# A nanobody against bacterial archease

How does a binder grip a surface that is partly greasy, partly acidic and partly bare backbone? This site on bacterial archease posed that problem, with a strand, the end of a helix and a glycine-rich loop lying close together. Every structure and outcome here was computed, with the effect of each mutation inferred from prediction rather than measured.

The target sequence: MAGGFELLDHTADVGIRAWGGDAREAFAQAALGLAELMGVRASGPGEVRRIRLEGEDPADLLVGFLNELLYLHETELAGFVRVEVEEVSDRALEAEVELAPLRGPGGGVAVKAATYHQVAVERRPDGAVEVRVYVDV

The starting nanobody: EVQLVESGGGLVQAGGSLRLSCVASGITISGNMMAWYRQPPGNERDWVATILFEWTKYADSVKGRFTVSRDNAKNTLYLQMNSLEPEDTATYYCWDYSDQIWGQGTLVTVSS

The predicted pose of the binder on its target:
């Protein structure tokens, strides 16, 4: 199954629904959805950064991953060229992200945090993975 | 193939109004984050306005004067520009964040 994401309209919040053939792809697509929402998707070449995280379960890993990306964006003043998730287990995530400097003020949503509100990591009957996460704006 | 086609530009006197349109094909704009940018003569492209669902955001220089909107049935993004000033002279582009694609642009010239 080809991976993808879509942005969700939910009352006063914005969400991201993402999917892929496995959790690695679904998480990467969720990250690209966050970057799109923030208006910080970028073109390369950039500088590669590795991310390692631990969490309680895959949903916690997803929230933690997106918040780490927010942190990198805010502290590095960077946009995201590419996101590759190398490993998602029940309690650990490893990823590689390519960062490039932001160019001028973007027009995206000012995201404060990814939240645990209605966060979901679900396996479909066909083996594909779907995730949902809402962000505080 | 995703295409964005802007129209509605032209010559207008300061204080006047124009409505720009951006017709999309190959995508459905209702679920996508869309924006207007402008490029003044001899300058870089500047962000003007963004729309996602009911959320909108504007550059400080156009707040209160410009309104972004869309008509989902026509798959069209709009920019209503009121109280135009000579500084608004630029080629206006629509932008699709998802496919990262520009339209061809439409020129707006505001005379004093």
């Amino acid at each position: 199954m080809a991976g993808g994401f879509e942005l969700l309209d939910h009352t006063a919040d914005v969400g991201i629904r993402a999917w892929g053939g496995d959790a690695r792809e679904a998480f990467a697509q969720a990250a690209l959805g966050l970057a799109e929402l923030m208006g910080v998707r970028a073109s390369g070449p950039g500088e590669v950064r590795r991310i390692r995280l631990e969490g309680e379960d895959p949903a916690d890993l997803l929230v933690g991953f997106l918040n780490e990306l927010l942190y990198l964006h805010e502290t590095e003043l960077a946009g995201f060229v590419r996101v590759e998730v190398e490993e998602v287990s029940d309690r650990a995530l490893e990823a590689e992200v390519e960062l490039a400097p932001l160019r001028g003020p973007g027009g995206g949503v000012a995201v404060k945090a990814a939240t645990y509100h209605q966060v979901a990591v679900e396996r479909r009957p066909d083996g594909a993975v779907e995730v949902r996460v809402y962000v505080d704006v | 193939e995703v295409q964005l086609v802007e129209s509605g530009g032209g010559l207008v006197q300061a204080g006047g109004s124009l409505r720009l349109s951006c017709v999309a094909s190959g995508i459905t704009i209702s679920g996508n984050m869309m924006a207007w940018y402008r490029q003044p003569p001899g300058n870089e492209r500047d962000w003007v306005a963004t729309i996602l669902f009911e959320w909108t955001k504007y550059a400080d220089s156009v707040k209160g004067r410009f309104t972004v909107s869309r008509d989902n049935a026509k798959n069209t993004l709009y920019l209503q520009m009121n109280s135009l000033e000579p500084e608004d002279t630029a080629t206006y582009y629509c932008w699709d964040y998802s496919d990262q694609i520009w339209g061809q642009g439409t020129l707006v010239t505001v005379s004093s």

Numbering runs sequentially along each chain and follows no antibody scheme. At the start, binder M33 in CDR1 touched target L37, while framework W47 and CDR2 residues T50, W55 and K57 met the target's G107–V109 loop. Binder L52 and F53 lay against the L7–D9 strand, and Y97 in CDR3 rested on target E36 and G39.

Each round modified the incumbent, the best design so far, and only mutations that improved on it were carried forward.

## CDR3 at the end of the helix

Round 1. Carrying Y97D, the binder was predicted to bind far more weakly than the incumbent. The tyrosine had covered target E36 and G39, and with aspartate the binder found no reliable placement. A short acid loses the ring's surface and may also be repelled by E36.

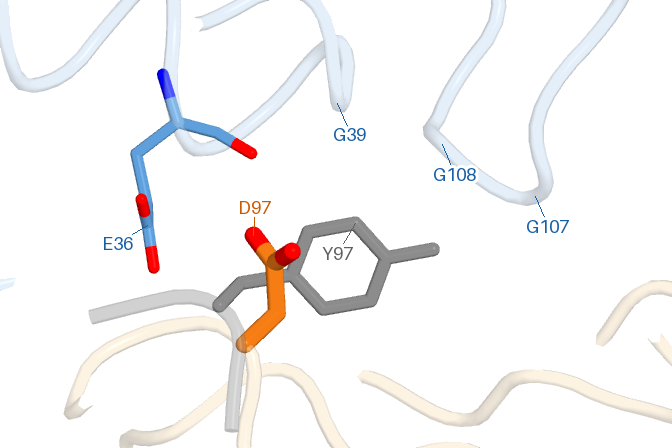
Y97D is shown with target E36, G39, G107 and G108, with the old side chain gray, the new one orange and the target blue. These views use one predicted model apiece and draw its polar contacts as dashes; the text counts only contacts that most of the models share.

Round 2. In silico, Y97L lowered affinity. The contacts with target E36 and G39 again gave way to an uncertain arrangement. Leucine is uncharged, so repulsion could not be the whole story here. A flat ring probably lies against a glycine better than a branched chain does.

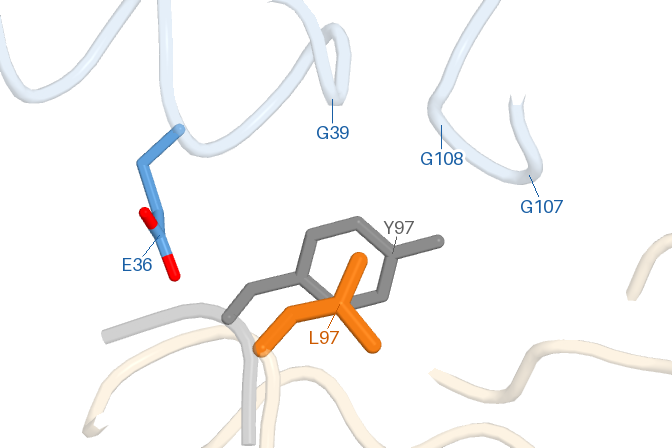
Y97L is shown with target E36, G39, G107 and G108.

## The hydrophobic patch and its neighbours

Round 3. When M33L and F53Y were introduced together, the modelled complex was much weaker. Binder M33 had touched target L37, and F53 had spanned L7, L8 and D9, but the variant had no dependable pose. Either the branching of leucine or the added hydroxyl could have been responsible.

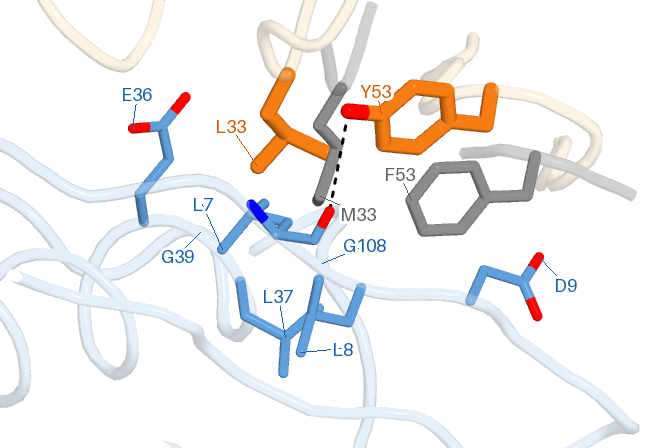
M33L and F53Y are shown with target L7, L8, D9, E36, L37 and G39.

Round 4. Predicted binding after L52K fell sharply. The binder's leucine had rested against target L7, and the lysine variant could not be placed with confidence. Putting a charge into a hydrophobic contact likely cost too much, since the charged group would have to shed water.

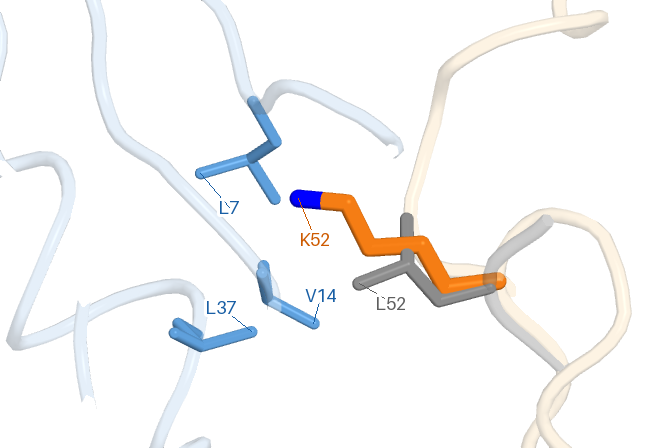
L52K, laid onto the earlier design's pose, is shown with target L7, V14 and L37.

Round 5. With F53L and Y97R, the binder was expected to be greatly impaired. Two rings disappeared at once, one from the target's strand and one from E36 and G39, and no clear binding mode remained. This round alone could not apportion the damage.

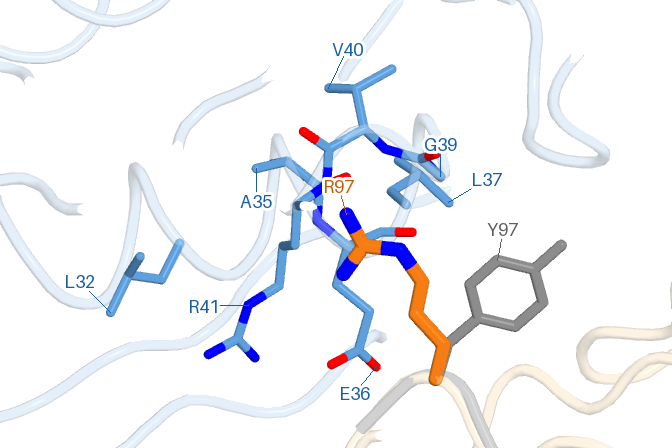
Y97R from this pair, laid onto the earlier design's pose, is shown with target E36, L37, G39 and R41.

Round 6. In the calculation, T50G with L52Q greatly reduced affinity and left the pose unresolved. Glycine removed the side chain of binder T50, which had hydrogen-bonded to the backbone of target G107. Glutamine put a polar amide where leucine had met target L7. Either loss might have sufficed.

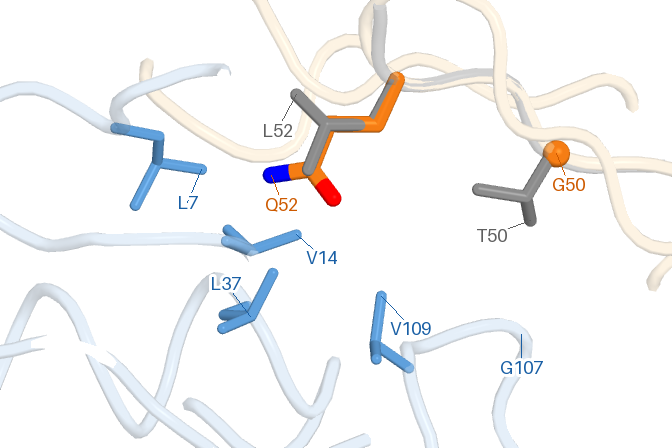
T50G and L52Q, laid onto the earlier design's pose, are shown with target L7, V14, L37 and G107.

Round 7. When Y97R was introduced alone, the predicted complex was far weaker. Arginine might have paired with target E36, but no convincing structure emerged. Acidic, aliphatic and basic replacements had now all fared worse than the ring. This mutation was also enough to account for round 5, leaving F53L unjudged.

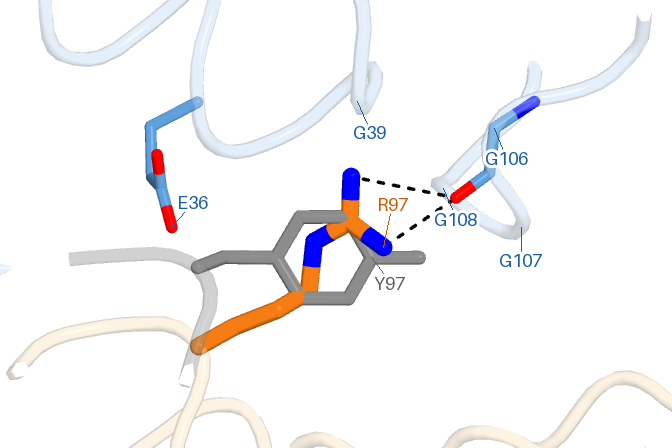
Y97R is shown with target E36, G39, G106, G107 and G108.

## CDR2 along the strand

Round 8. Computed binding after F53V improved, and this design became the incumbent. Phenylalanine had spread over target L7, L8 and D9, whereas valine touched only D9 and formed a backbone hydrogen bond with it. Binder E54 and W55 gained backbone hydrogen bonds to D9 too, and L52 now reached it, although K57 lost its bond to target G108. The smaller, β-branched valine, which favors extended backbone, apparently let CDR2 settle along the strand.

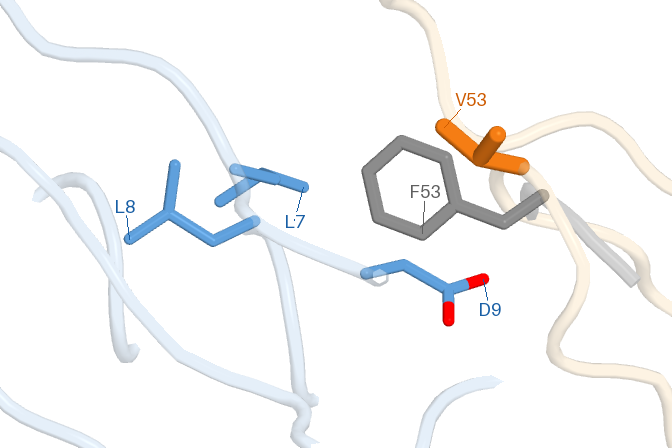
F53V is shown with target L7, L8 and D9.

Round 9. Carrying W55T, the binder had lower predicted affinity. Threonine kept the backbone bond to target D9 and added another hydrogen bond to it, but gave up tryptophan's packing against V14 and V109. Binder E54, K57 and S98 gained hydrogen bonds to target T11, G108 and E36 respectively, while Y97 lost contacts with G107 and G108. The new polar contacts seemingly could not repay the lost hydrophobic cover.

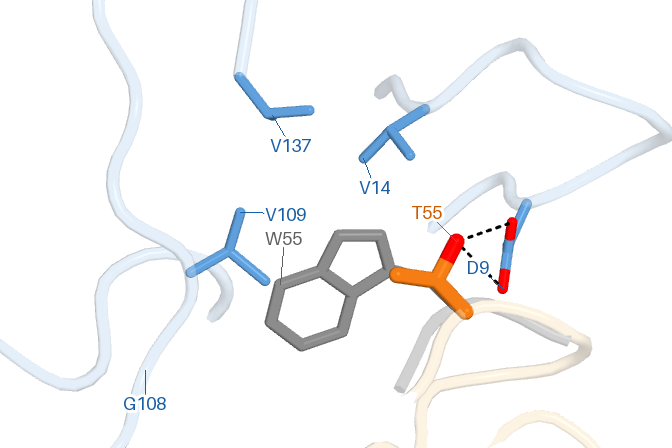
W55T is shown with target D9, V14, G108 and V109.

Round 10. In silico, W55Y raised affinity, and it was carried forward. Tyrosine preserved both the backbone bond to target D9 and the packing against V14 and V109. As with threonine, binder E54 gained a bond to the T11 backbone and Y97 lost its G107 and G108 contacts, so those shifts could not explain the opposite outcomes. A ring over the two valines probably did, although the contacts did not show why tyrosine surpassed tryptophan.

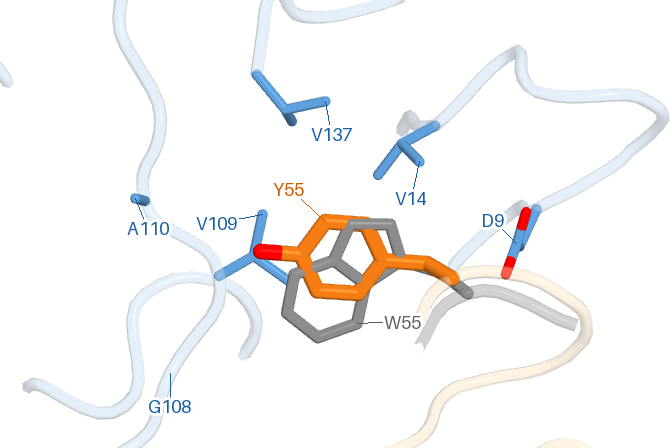
W55Y is shown with target D9, V14, G108, V109 and A110.

Round 11. When V53E was introduced, the modelled complex was much weaker and its geometry uncertain. Valine had sat directly against target D9. Glutamate would bring a like charge there, plausibly disrupting the neighbouring backbone bonds as well.

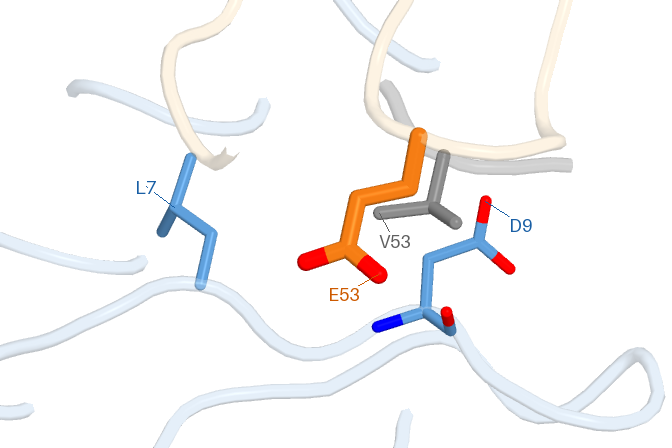
V53E is shown with target L7 and D9.

Round 12. Predicted binding after E54L was reduced. Binder E54 had been uncomfortably near the like-charged target D9, but it had also hydrogen-bonded to the backbone of T11. Leucine kept the backbone bond to D9 and touched H10, while losing the T11 bond. That bond may have been worth more than relief from repulsion.

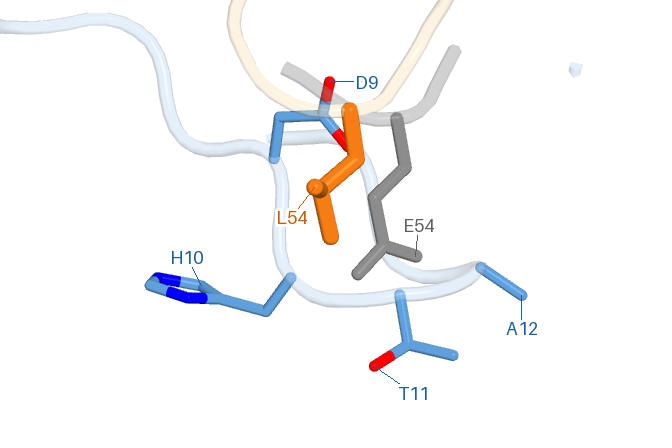
E54L is shown with target D9, H10, T11 and A12.

## Around the helix, strand and glycine-rich loop

Round 13. With M33D, the binder was predicted to be severely impaired. Methionine had made a nonpolar contact with target L37, and the aspartate variant had no trustworthy pose. A carboxylate is a poor partner for leucine, and nearby target E36 may have added to the penalty.

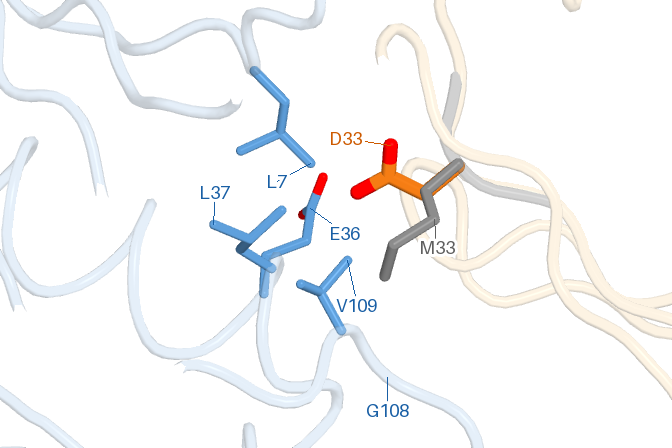
M33D, laid onto the earlier design's pose, is shown with target L7, E36, L37 and V109.

Round 14. In the calculation, S98D in CDR3 lowered affinity greatly. Serine and aspartate alike only grazed target E36, yet binder Y37 and Y97 both lost hydrogen bonds to the backbone of target G106. Repulsion from E36 may have shifted the binder, though so slight a local contact left the size of the effect unexplained.

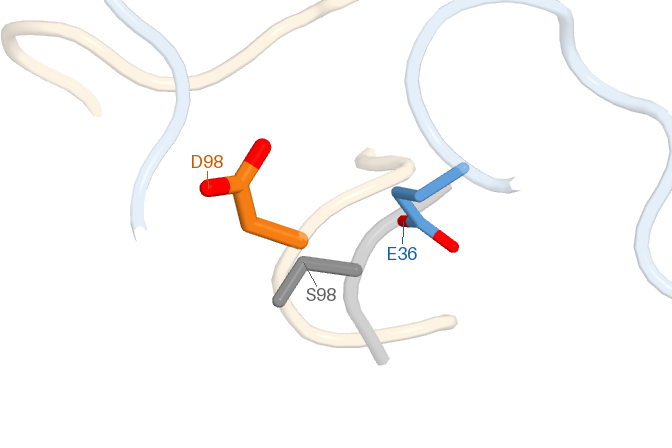
S98D is shown with target E36.

Round 15. When E54N and Y55K were introduced, the predicted complex was far weaker, with no settled orientation. The pair replaced both the binder's acid that bonded to target T11 and its ring over V14 and V109. Loss of the ring would echo round 9, but neither mutation was tested alone.

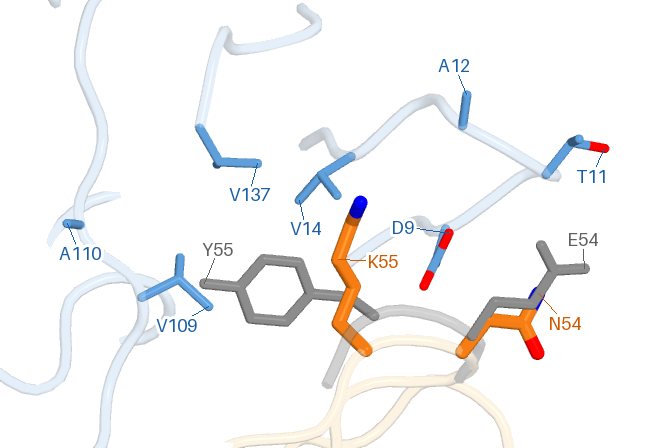
E54N and Y55K are shown with target D9, T11, V14 and V109.

Round 16. Computed binding after L52P dropped steeply. Leucine had touched target L7 and D9, and the proline variant could not be docked reliably. Proline has less reach and constrains the backbone, so it may have distorted the adjoining stretch of CDR2 that bonded to D9.

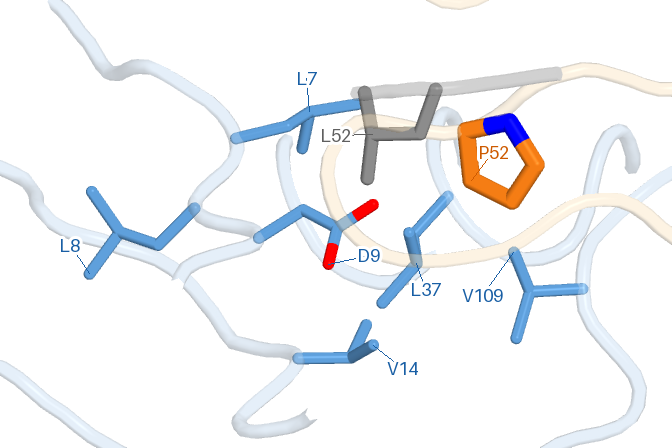
L52P, laid onto the earlier design's pose, is shown with target L7, L8 and D9.

Round 17. Carrying N32R and Y97F, the binder had higher predicted affinity and became the incumbent. Position 32 in CDR1 made no lasting target contact before or after. Binder Y97 had touched target G39 and hydrogen-bonded to the G106 and G107 backbone, whereas phenylalanine lay against G39, G107 and G108. The ring thus seemed to matter more than its hydroxyl, but the gain could not be assigned to either mutation alone.

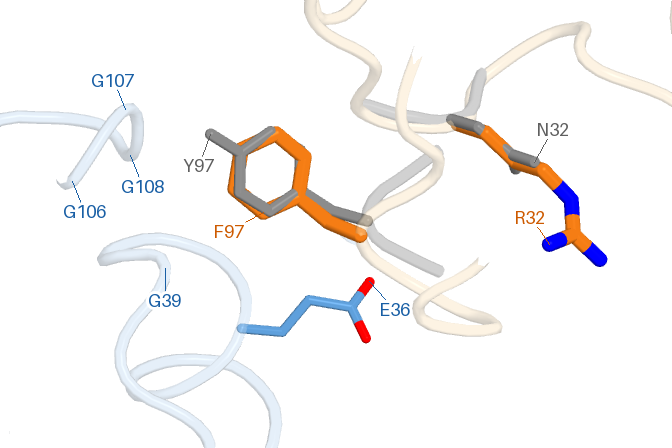
N32R and Y97F are shown with target E36, G39, G106, G107 and G108.

Round 18. In silico, F97E caused a large loss of affinity. Glutamate left the three glycines, lay against target E36 and made a backbone hydrogen bond with R41. Binder S98 gained bonds to E36 and R41, and M33 reached G108, but Y37 lost its bond to G106. As in round 9, added polar contacts apparently could not replace a ring.

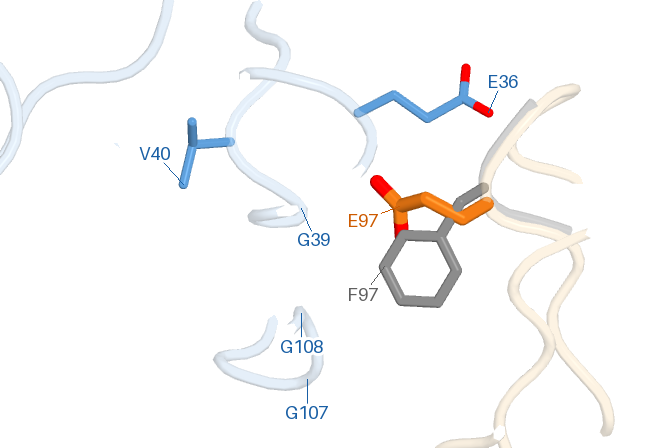
F97E is shown with target E36, G39, V40, G107 and G108.

## The whole interface

The best design came from round 17 and carried N32R, F53V, W55Y and Y97F. It was predicted to bind far better than the starting nanobody, with a confidently modelled interface.

Its sequence: EVQLVESGGGLVQAGGSLRLSCVASGITISGRMMAWYRQPPGNERDWVATILVEYTKYADSVKGRFTVSRDNAKNTLYLQMNSLEPEDTATYYCWDFSDQIWGQGTLVTVSS

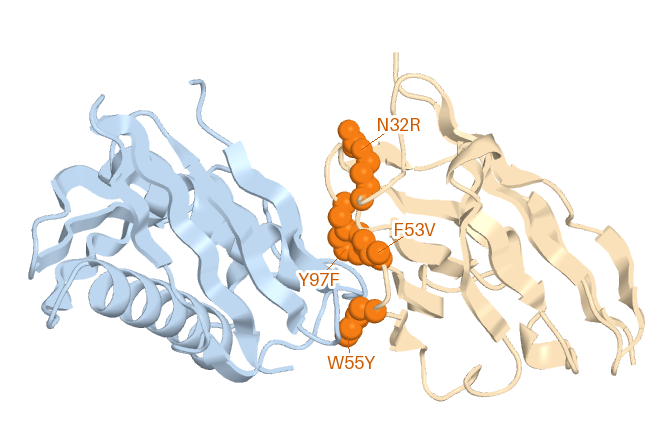
The whole final complex is shown with the target pale blue, the binder pale orange and the side chains that differ from the start as orange spheres.

Along the strand, the predictions favored backbone hydrogen bonds from binder positions 53–55 to target D9, with a compact valine at 53 and a glutamate at 54 that also reached T11. They favored nonpolar side chains on the hydrophobic patch: binder M33 against target L7 and L37, L52 against L7, and a ring at 55, preferably tyrosine, over V14 and V109.

The target's glycines were best served by a ring at binder position 97, with phenylalanine covering G39, G107 and G108 in the best design. Binder Y37, W47 and T50 held the P105–G107 stretch through packing and hydrogen bonds to its backbone, although none was mutated on its own.

The predictions argued against acids at binder positions 33, 53, 97 and 98, against lysine or proline at 52, and against trading the ring at 55 or 97 for polar contacts.